Researcher: A tryptophan sits in a loop at this site on the target, a DUF4304 domain-containing protein, and a 63-residue minibinder is modelled against it.

The target sequence is: MKEAEFSTGKVFGQAAKAAGFHGTGVTRFIELTHLWLVINHQKSSYSKLFYVNVGIFYKELLTEGFRESEIKMEFKKGASAWPHVDFRMEGCPSVRGDFQAEVDKCVAERDVQGLEEVLSRAFSRLMEFVEKSGDRKSIRRLVNEKKLAAMVLKEV

The starting binder is: PDEYEEALFFAAFEAHEAEMRERRARGEPATAEEKREKEELYRRARSLGMPLTREEAERLKNL

Here is the predicted structure of the unmutated complex.
């Protein structure tokens, strides 16, 4: 039982793949009609916990250098391209406010199935949020109203 | 966002950026404390909802 590894990155990847995200490793992505949605598993530097980062890249704001193959290559390498919108999963309005507490509990208990369920539910809620409110105007409004804590590039 | 809080953010950002520039010049990896400082800068930026130029974002990414 101690021989079976508990890897939060592997559980993250399994849940992301099941939710339709592509890629391998800690950064996963999905192409939508007007944007690319990116999720990223970030291990804490000072604990065994991890965070989920969310990035939005708007197709209309992308330079020719961010075509599909280049985006995939960047994220496969653990890309450092800065998204147009950057926020934490726990800060997504559609995701339960106790998301991070649930993740932390699953990690502490080494609960693989529980962690996968928490992540899958969050990814589903994220997709709902992005579909409804992921456009530039909606994001600007949510940030201005303090309903979404996000870093947003000025061009948005 | 509060212009005063934004100025405080940029002051802290620039101080950290200078720190990391010198550490890189010595070929040394970021310390655990420096990594925590970077995460706190990101948290502050998200909380303020500060619009960033692409140049500022790249500088944040490269801390």
């Amino acid at each position: 039982m101690k021989e079976a590894e508990f890897s939060t990155g592997k559980v993250f990847g399994q849940a992301a793949k099941a939710a339709g995200f592509h890629g391998t490793g800690v950064t996963r992505f999905i192409e939508l009609t007007h944007l690319w949605l990116v999720i990223n598993h970030q291990k804490s530097s000072y604990s065994k916990l991890f965070y989920v980062n969310v990035g939005i890249f708007y197709k209309e704001l992308l330079t020719e250098g961010f075509r599909e193959s280049e985006i995939k290559m960047e994220f496969k390498k653990g890309a450092s391209a800065w998204p147009h919108v950057d926020f934490r999963m726990e800060g997504c309005p559609s995701v339960r406010g106790d998301f991070q507490a649930e993740v932390d509990k699953c990690v502490a208990e080494r609960d693989v199935q529980g962690l996968e369920e928490v992540l899958s539910r969050a990814f589903s809620r994220l997709m709902e949020f992005v579909e409804k409110s992921g456009d530039r105007k909606s994001i600007r409004r949510l940030v201005n109203e303090k309903k979404l804590a996000a870093m947003v590039l000025k061009e948005v | 966002p509060d212009e005063y809080e934004e100025a405080l953010f940029f002051a802290a950002f620039e101080a950290h950026e200078a720190e990391m520039r010198e550490r890189r010049a010595r070929g040394e990896p970021a310390t655990a404390e420096e990594k925590r400082e970077k995460e706190e800068l990101y948290r502050r930026a998200r909380s303020l909802g500060m619009p960033l130029t692409r140049e500022e974002a790249e500088r944040l990414k490269n801390l």

Modeller: All structures and binding effects here are computed predictions, with no measurement behind them. Binder helix 2 meets target S45, Y46, D86 and R88, the following loop pairs with the backbone of target V152 and K154, and helix 3 rests on target W82. Each step makes replacements in the template, the best binder so far.

Researcher: What does R36M do in helix 2?

Modeller: Predicted affinity falls sharply. The arginine lies against target Y46, while the methionine variant cannot be placed reliably. Arginine's flat, charged tip may suit that aromatic ring better than a neutral chain does.

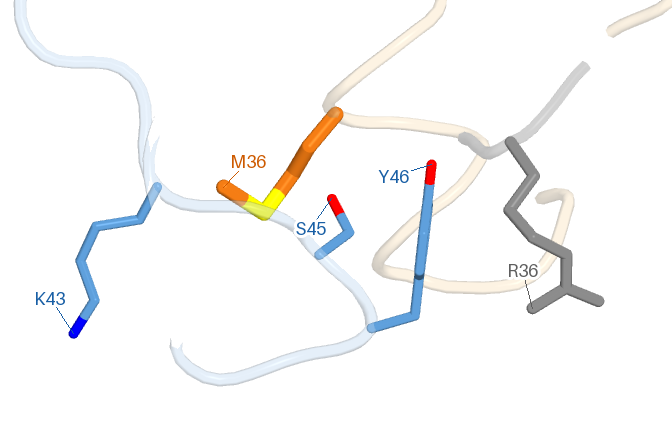
R36M laid onto the earlier pose, with the old side chain gray, the new one orange, and target K43, S45 and Y46 blue. In every panel, a dashed line is a polar contact in that particular model; a bond that most other predictions lack is treated as absent in the text.

Researcher: And K35Y, next door?

Modeller: Predicted affinity falls. Lysine touches target S45, and tyrosine reaches both S45 and Y46. The added contact brings no benefit, and the contacts leave the loss unexplained.

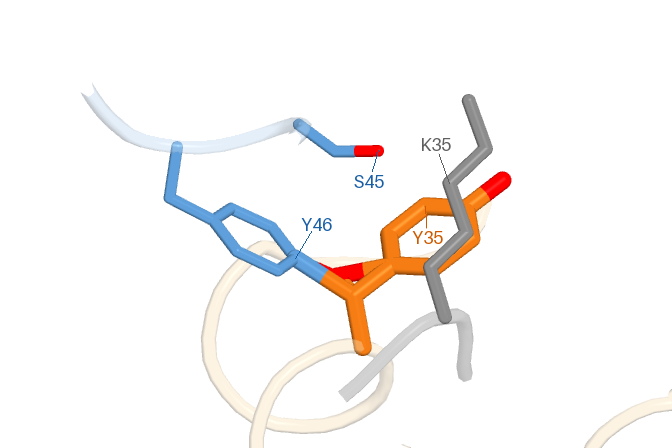
K35Y beside target S45 and Y46.

Researcher: What about A45I, further along helix 2?

Modeller: Here too, predicted affinity falls. Both side chains touch target M151, so the larger, branched isoleucine finds no new partner and may crowd a tight spot.

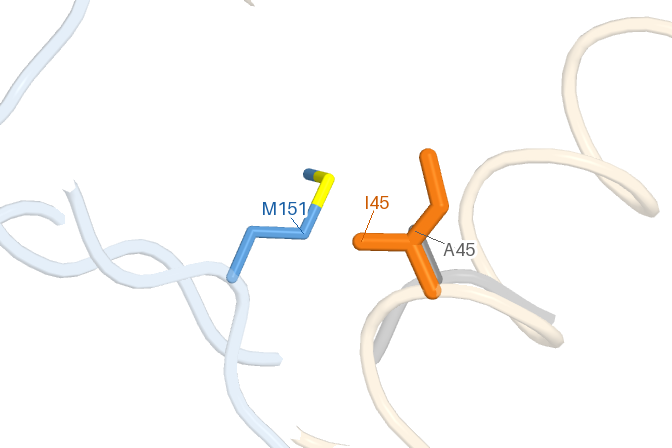
A45I with target M151.

Researcher: How does P51D fare in the loop?

Modeller: Predicted affinity rises, and this becomes the template. Proline simply rests on target K154. Aspartate keeps that contact, adds hydrogen bonds with K154 and forms a salt bridge to target R140, while binder M50 gains backbone pairing with target V152. The gain plausibly comes from both the negative charge and the backbone NH that proline lacks.

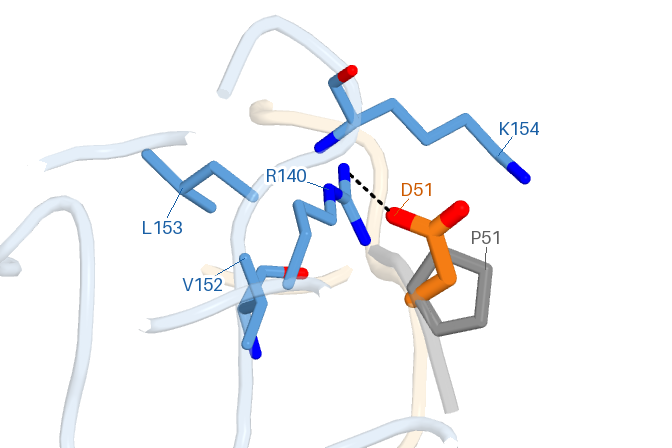
P51D among target R140, V152, L153 and K154.

Researcher: What follows from A45I+M50I+L60K+K61Y, spanning helix 2 to helix 3?

Modeller: Predicted affinity falls steeply, and no dependable binding arrangement emerges. In the template, binder L60 covers target W82 and M151, and binder K61 also touches W82. A charge at position 60 may suit that nonpolar patch poorly, but the unfavorable A45I is present too.

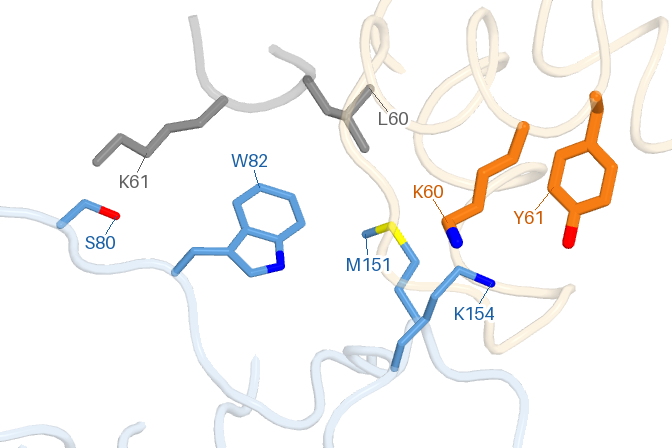
K61Y+L60K laid onto the earlier pose, near target S80, W82, M151 and K154.

Researcher: And D2T+R46Y+D51P, in helix 1, helix 2 and the loop?

Modeller: There is a large fall in predicted affinity, with the binder's placement uncertain. Binder R46 had a salt bridge to target D86 and nestled against target F87, R88 and A149 through M151. Tyrosine cannot supply that charge, and proline undoes the earlier loop gain. Either could matter more than binder D2, which had no lasting contact.

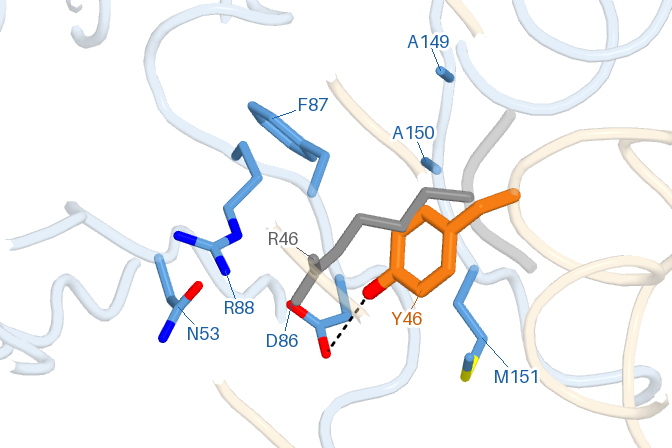
R46Y with target D86, F87, R88 and M151.

Researcher: What about R46K+M50S+D51F+R54K, in and around the loop?

Modeller: Predicted affinity falls far below the template's, and the modelled complex is unreliable. Phenylalanine cannot keep the salt bridge to target R140. The lysines stay positive but may not match arginine's reach toward target D86 and E155. This step cannot separate those effects.

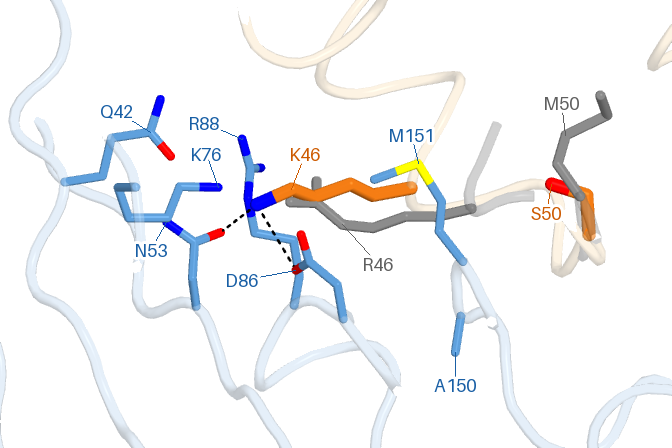
R46K+M50S near target D86, R88, A150 and M151.

Researcher: How does K35E+D51F+L60E turn out?

Modeller: Predicted affinity falls heavily. Binder F51 touches target R140, V143, N144 and V152, but gives up the salt bridge and hydrogen bonds. Binder E60 keeps target W82 and loses M151, while E35 only grazes the target. Lost polar bonds and a charge on the nonpolar patch are both plausible costs.

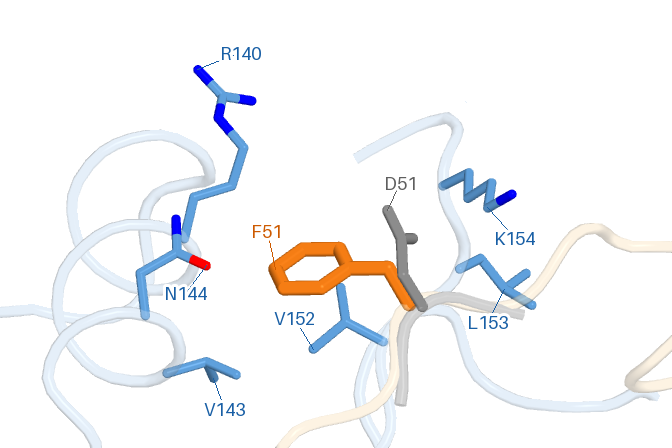
D51F among target R140, V143, N144 and V152.

Researcher: And E14D+E19R+R21K+D51E?

Modeller: Predicted affinity is about unchanged, so the template stays. The three helix 1 positions have no consistent target contact before or after. Glutamate preserves the salt bridge to target R140, though not the hydrogen bonds to K154, suggesting that either acid can serve here.

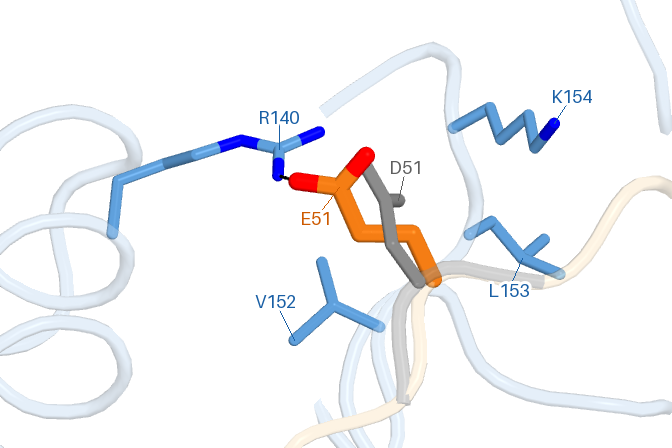
D51E with target R140 and K154.

Researcher: What does Y42F+R46L+M50F+T53L do across helix 2 and the loop?

Modeller: Predicted affinity falls sharply, leaving no trustworthy pose. In the template, binder Y42 touches target W82 and M151, and binder T53 touches target K154. Leucine at position 46 cannot pair with the charge of target D86, a reasonable suspect among four simultaneous replacements.

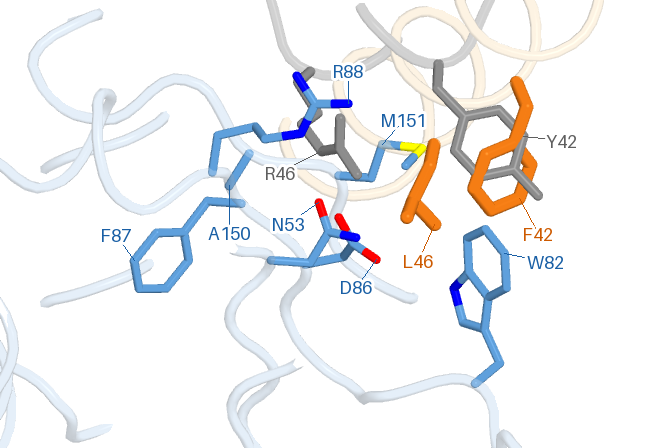
R46L+Y42F laid onto the earlier pose, near target W82, D86, R88 and M151.

Researcher: And D51V+L52W+L60Y+K61W, in the loop and helix 3?

Modeller: Again predicted affinity falls a long way. Valine loses the salt bridge to target R140, although binder W52 retains its backbone pairing. Binder Y60 leaves target W82 and M151, which binder W61 now touches, and binder E39 loses its bridge to target R88. The added rings apparently cannot compensate.

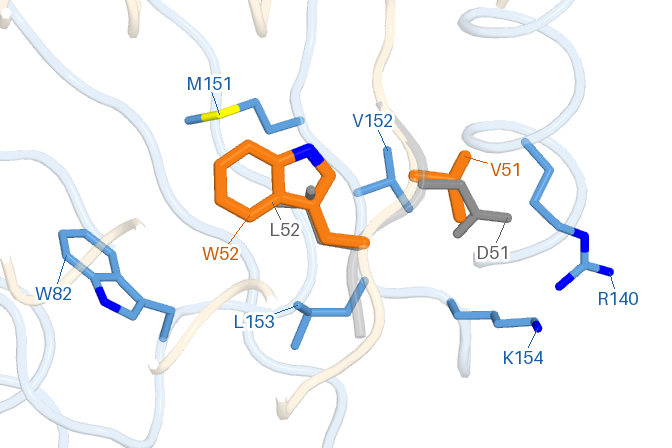
L52W+D51V with target W82, R140, M151 and K154.

Researcher: What happens with E39L+A45L+L60M, in helices 2 and 3?

Modeller: Predicted affinity falls greatly, and the binder finds no convincing position. Its E39 had a hydrogen bond to target Q42 and a salt bridge to target R88, neither possible for a leucine side chain. Extra bulk at binder position 45 may also contribute.

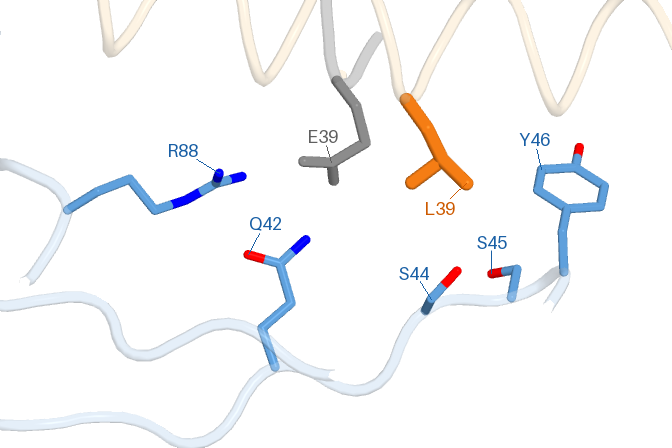
E39L near target Q42, S45, Y46 and R88.

Researcher: How about M50I+D51T+A57G, in the loop and helix 3?

Modeller: Predicted affinity rises, and all three replacements enter the template. Binder I50 keeps the backbone bond to target V152, and T51 meets target R140 through a hydrogen bond in place of the salt bridge. Glycine largely withdraws from target W82, while binder L52 gains contact with that tryptophan and binder R54 bonds to its backbone. Helix 3 may settle differently, but no single replacement can take the credit.

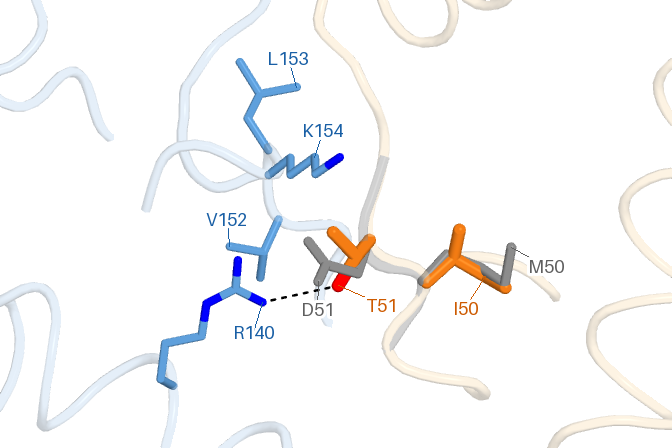
D51T+M50I beside target R140, V152, L153 and K154.

Researcher: What does A32L do in helix 2?

Modeller: It leaves predicted affinity about level and is not kept. Alanine only skims target Y46, whereas leucine rests against it, so more contact here seems to add little.

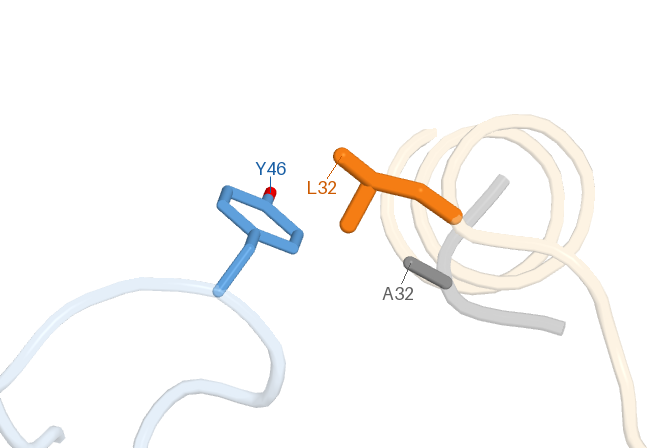
A32L with target Y46.

Researcher: And F9W+F13L+K35R+A45G, across helices 1 and 2?

Modeller: With these, predicted affinity rises, giving a new template. Binder W9 reaches target M151, where phenylalanine had no regular contact, while G45 recedes from that methionine. Binder L13 stays off the interface, and R35 only brushes target S45. Glycine may make room for the tryptophan, though neither replacement appears alone.

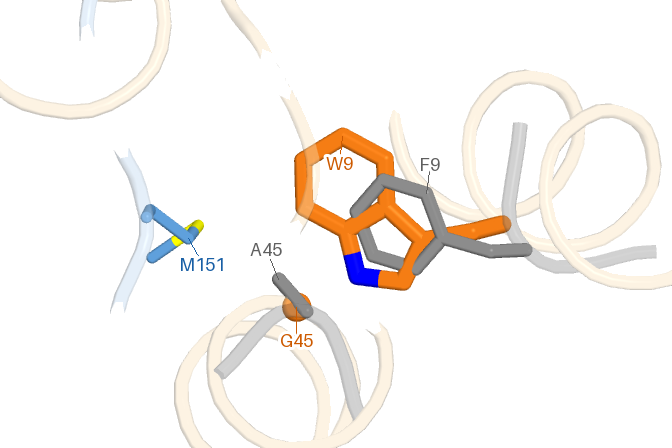
A45G+F9W around target M151.

Researcher: What about R54I+L60I+K61F, all in helix 3?

Modeller: Predicted affinity falls steeply, without a credible complex to inspect. In the template, binder R54 bonds to the backbone of target W82, L60 covers target W82 and M151, and K61 touches target S80. Isoleucine's side chain cannot make that hydrogen bond, and its branching may also disturb the helix.

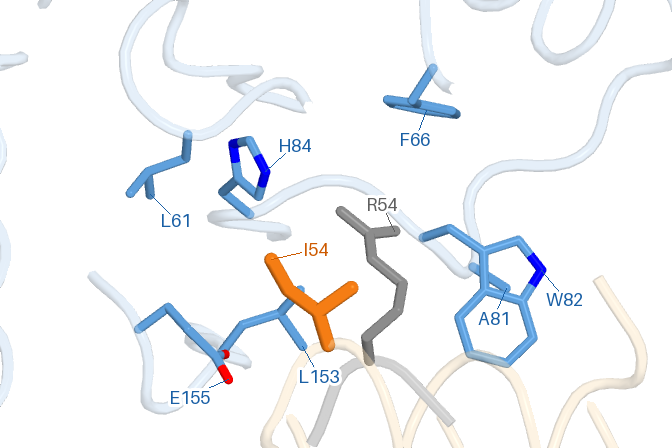
R54I near target W82, H84, L153 and E155.

Researcher: And R35L, in helix 2?

Modeller: Predicted affinity holds roughly steady, and the template keeps arginine. Both residues scarcely reach target S45, so positive charge seems dispensable here. Binder E39 switches from target S45 to Q42 and R88, suggesting that either arrangement is acceptable.

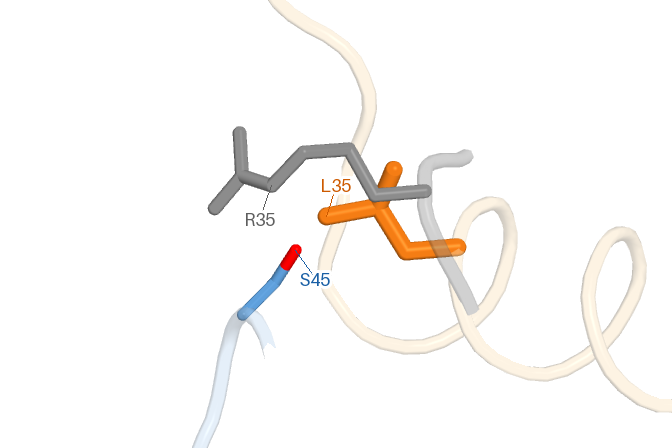
R35L beside target S45.

Researcher: What comes of D2L+R35P+R46K+R54P, spread over all three helices?

Modeller: Predicted affinity falls sharply. Binder K46 keeps the backbone bond to target A150 but loses the salt bridge to D86, while remaining near the target's positive R88. Binder P54 loses the bond to target W82. Both prolines also sit in helices, which they may distort.

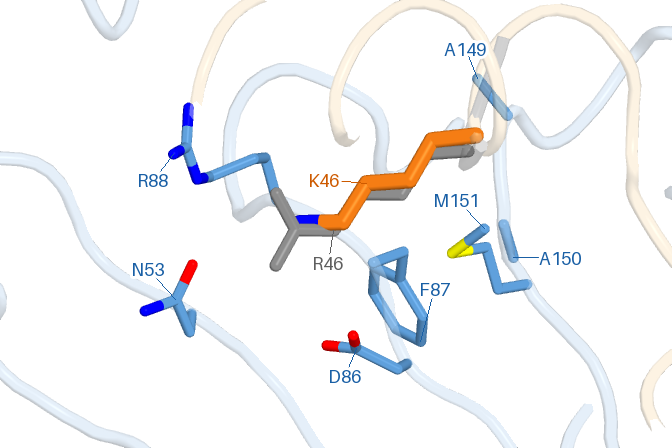
R46K among target D86, F87, R88 and A150.

Researcher: How does G49F fare in the loop?

Modeller: It brings a large fall in predicted affinity. Glycine hardly touches the target, whereas phenylalanine contacts target V143, K146, L148 and A149. However, binder R46 loses its contact with target A149 and its backbone bond to A150. The ring may displace its neighbors, or the turn may need glycine's flexibility.

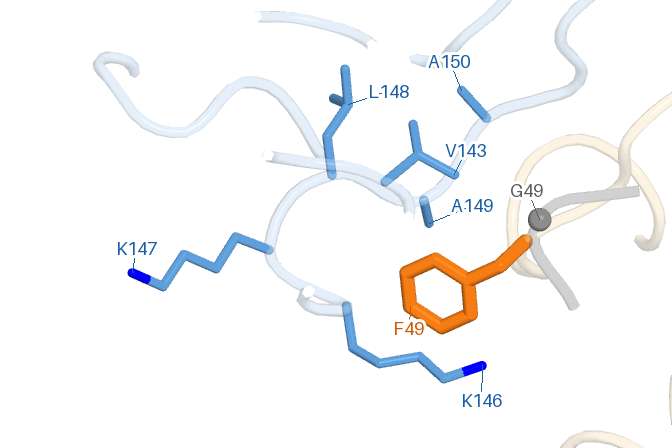
G49F with target V143, K146, L148, A149 and A150.

Researcher: Which design is best overall?

Modeller: It is the template carrying F9W+F13L+K35R+A45G+M50I+P51T+A57G, with a confidently modelled interface and predicted affinity far above the start.

Its sequence is: PDEYEEALWFAALEAHEAEMRERRARGEPATAEERREKEELYRRGRSLGITLTREEGERLKNL

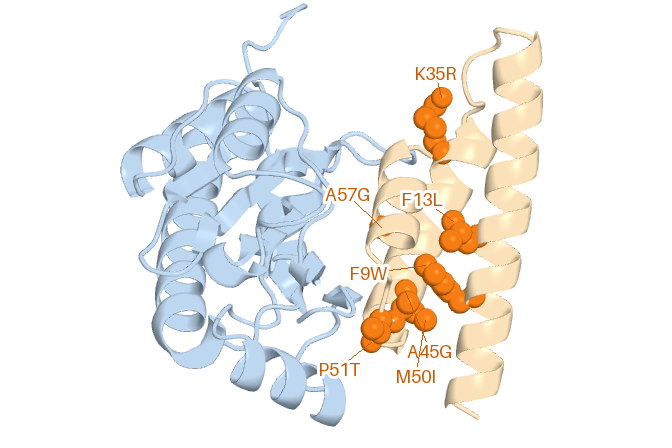
The final complex, with the target pale blue, the binder pale orange and side chains that differ from the start as orange spheres.

Researcher: What does this target want from a binder?

Modeller: The predictions favor nonpolar cover for target W82 and M151, supplied by binder W9, Y42, I50, L52 and L60, with the loop backbone at 50 and 52 pairing along target V152 and K154. At binder position 51 they favor a polar residue. Aspartate helps by itself, and glutamate and threonine are accommodated in combinations, although T51 retains only its contact with target K154 in the final model.

Around that core, they favor binder arginines at 36 against target Y46, at 46 against target D86, and at 54 against the backbone of target W82, plus glutamate at 39 for hydrogen bonding. Of these, only position 36 is isolated by a single replacement.

They also favor keeping binder positions 45 and 49 small and avoiding tyrosine at 35. Less directly, they argue against charge at 60, nonpolar residues at 51 and prolines within the helices. Added bulk is disfavored where it costs existing backbone bonds or salt bridges.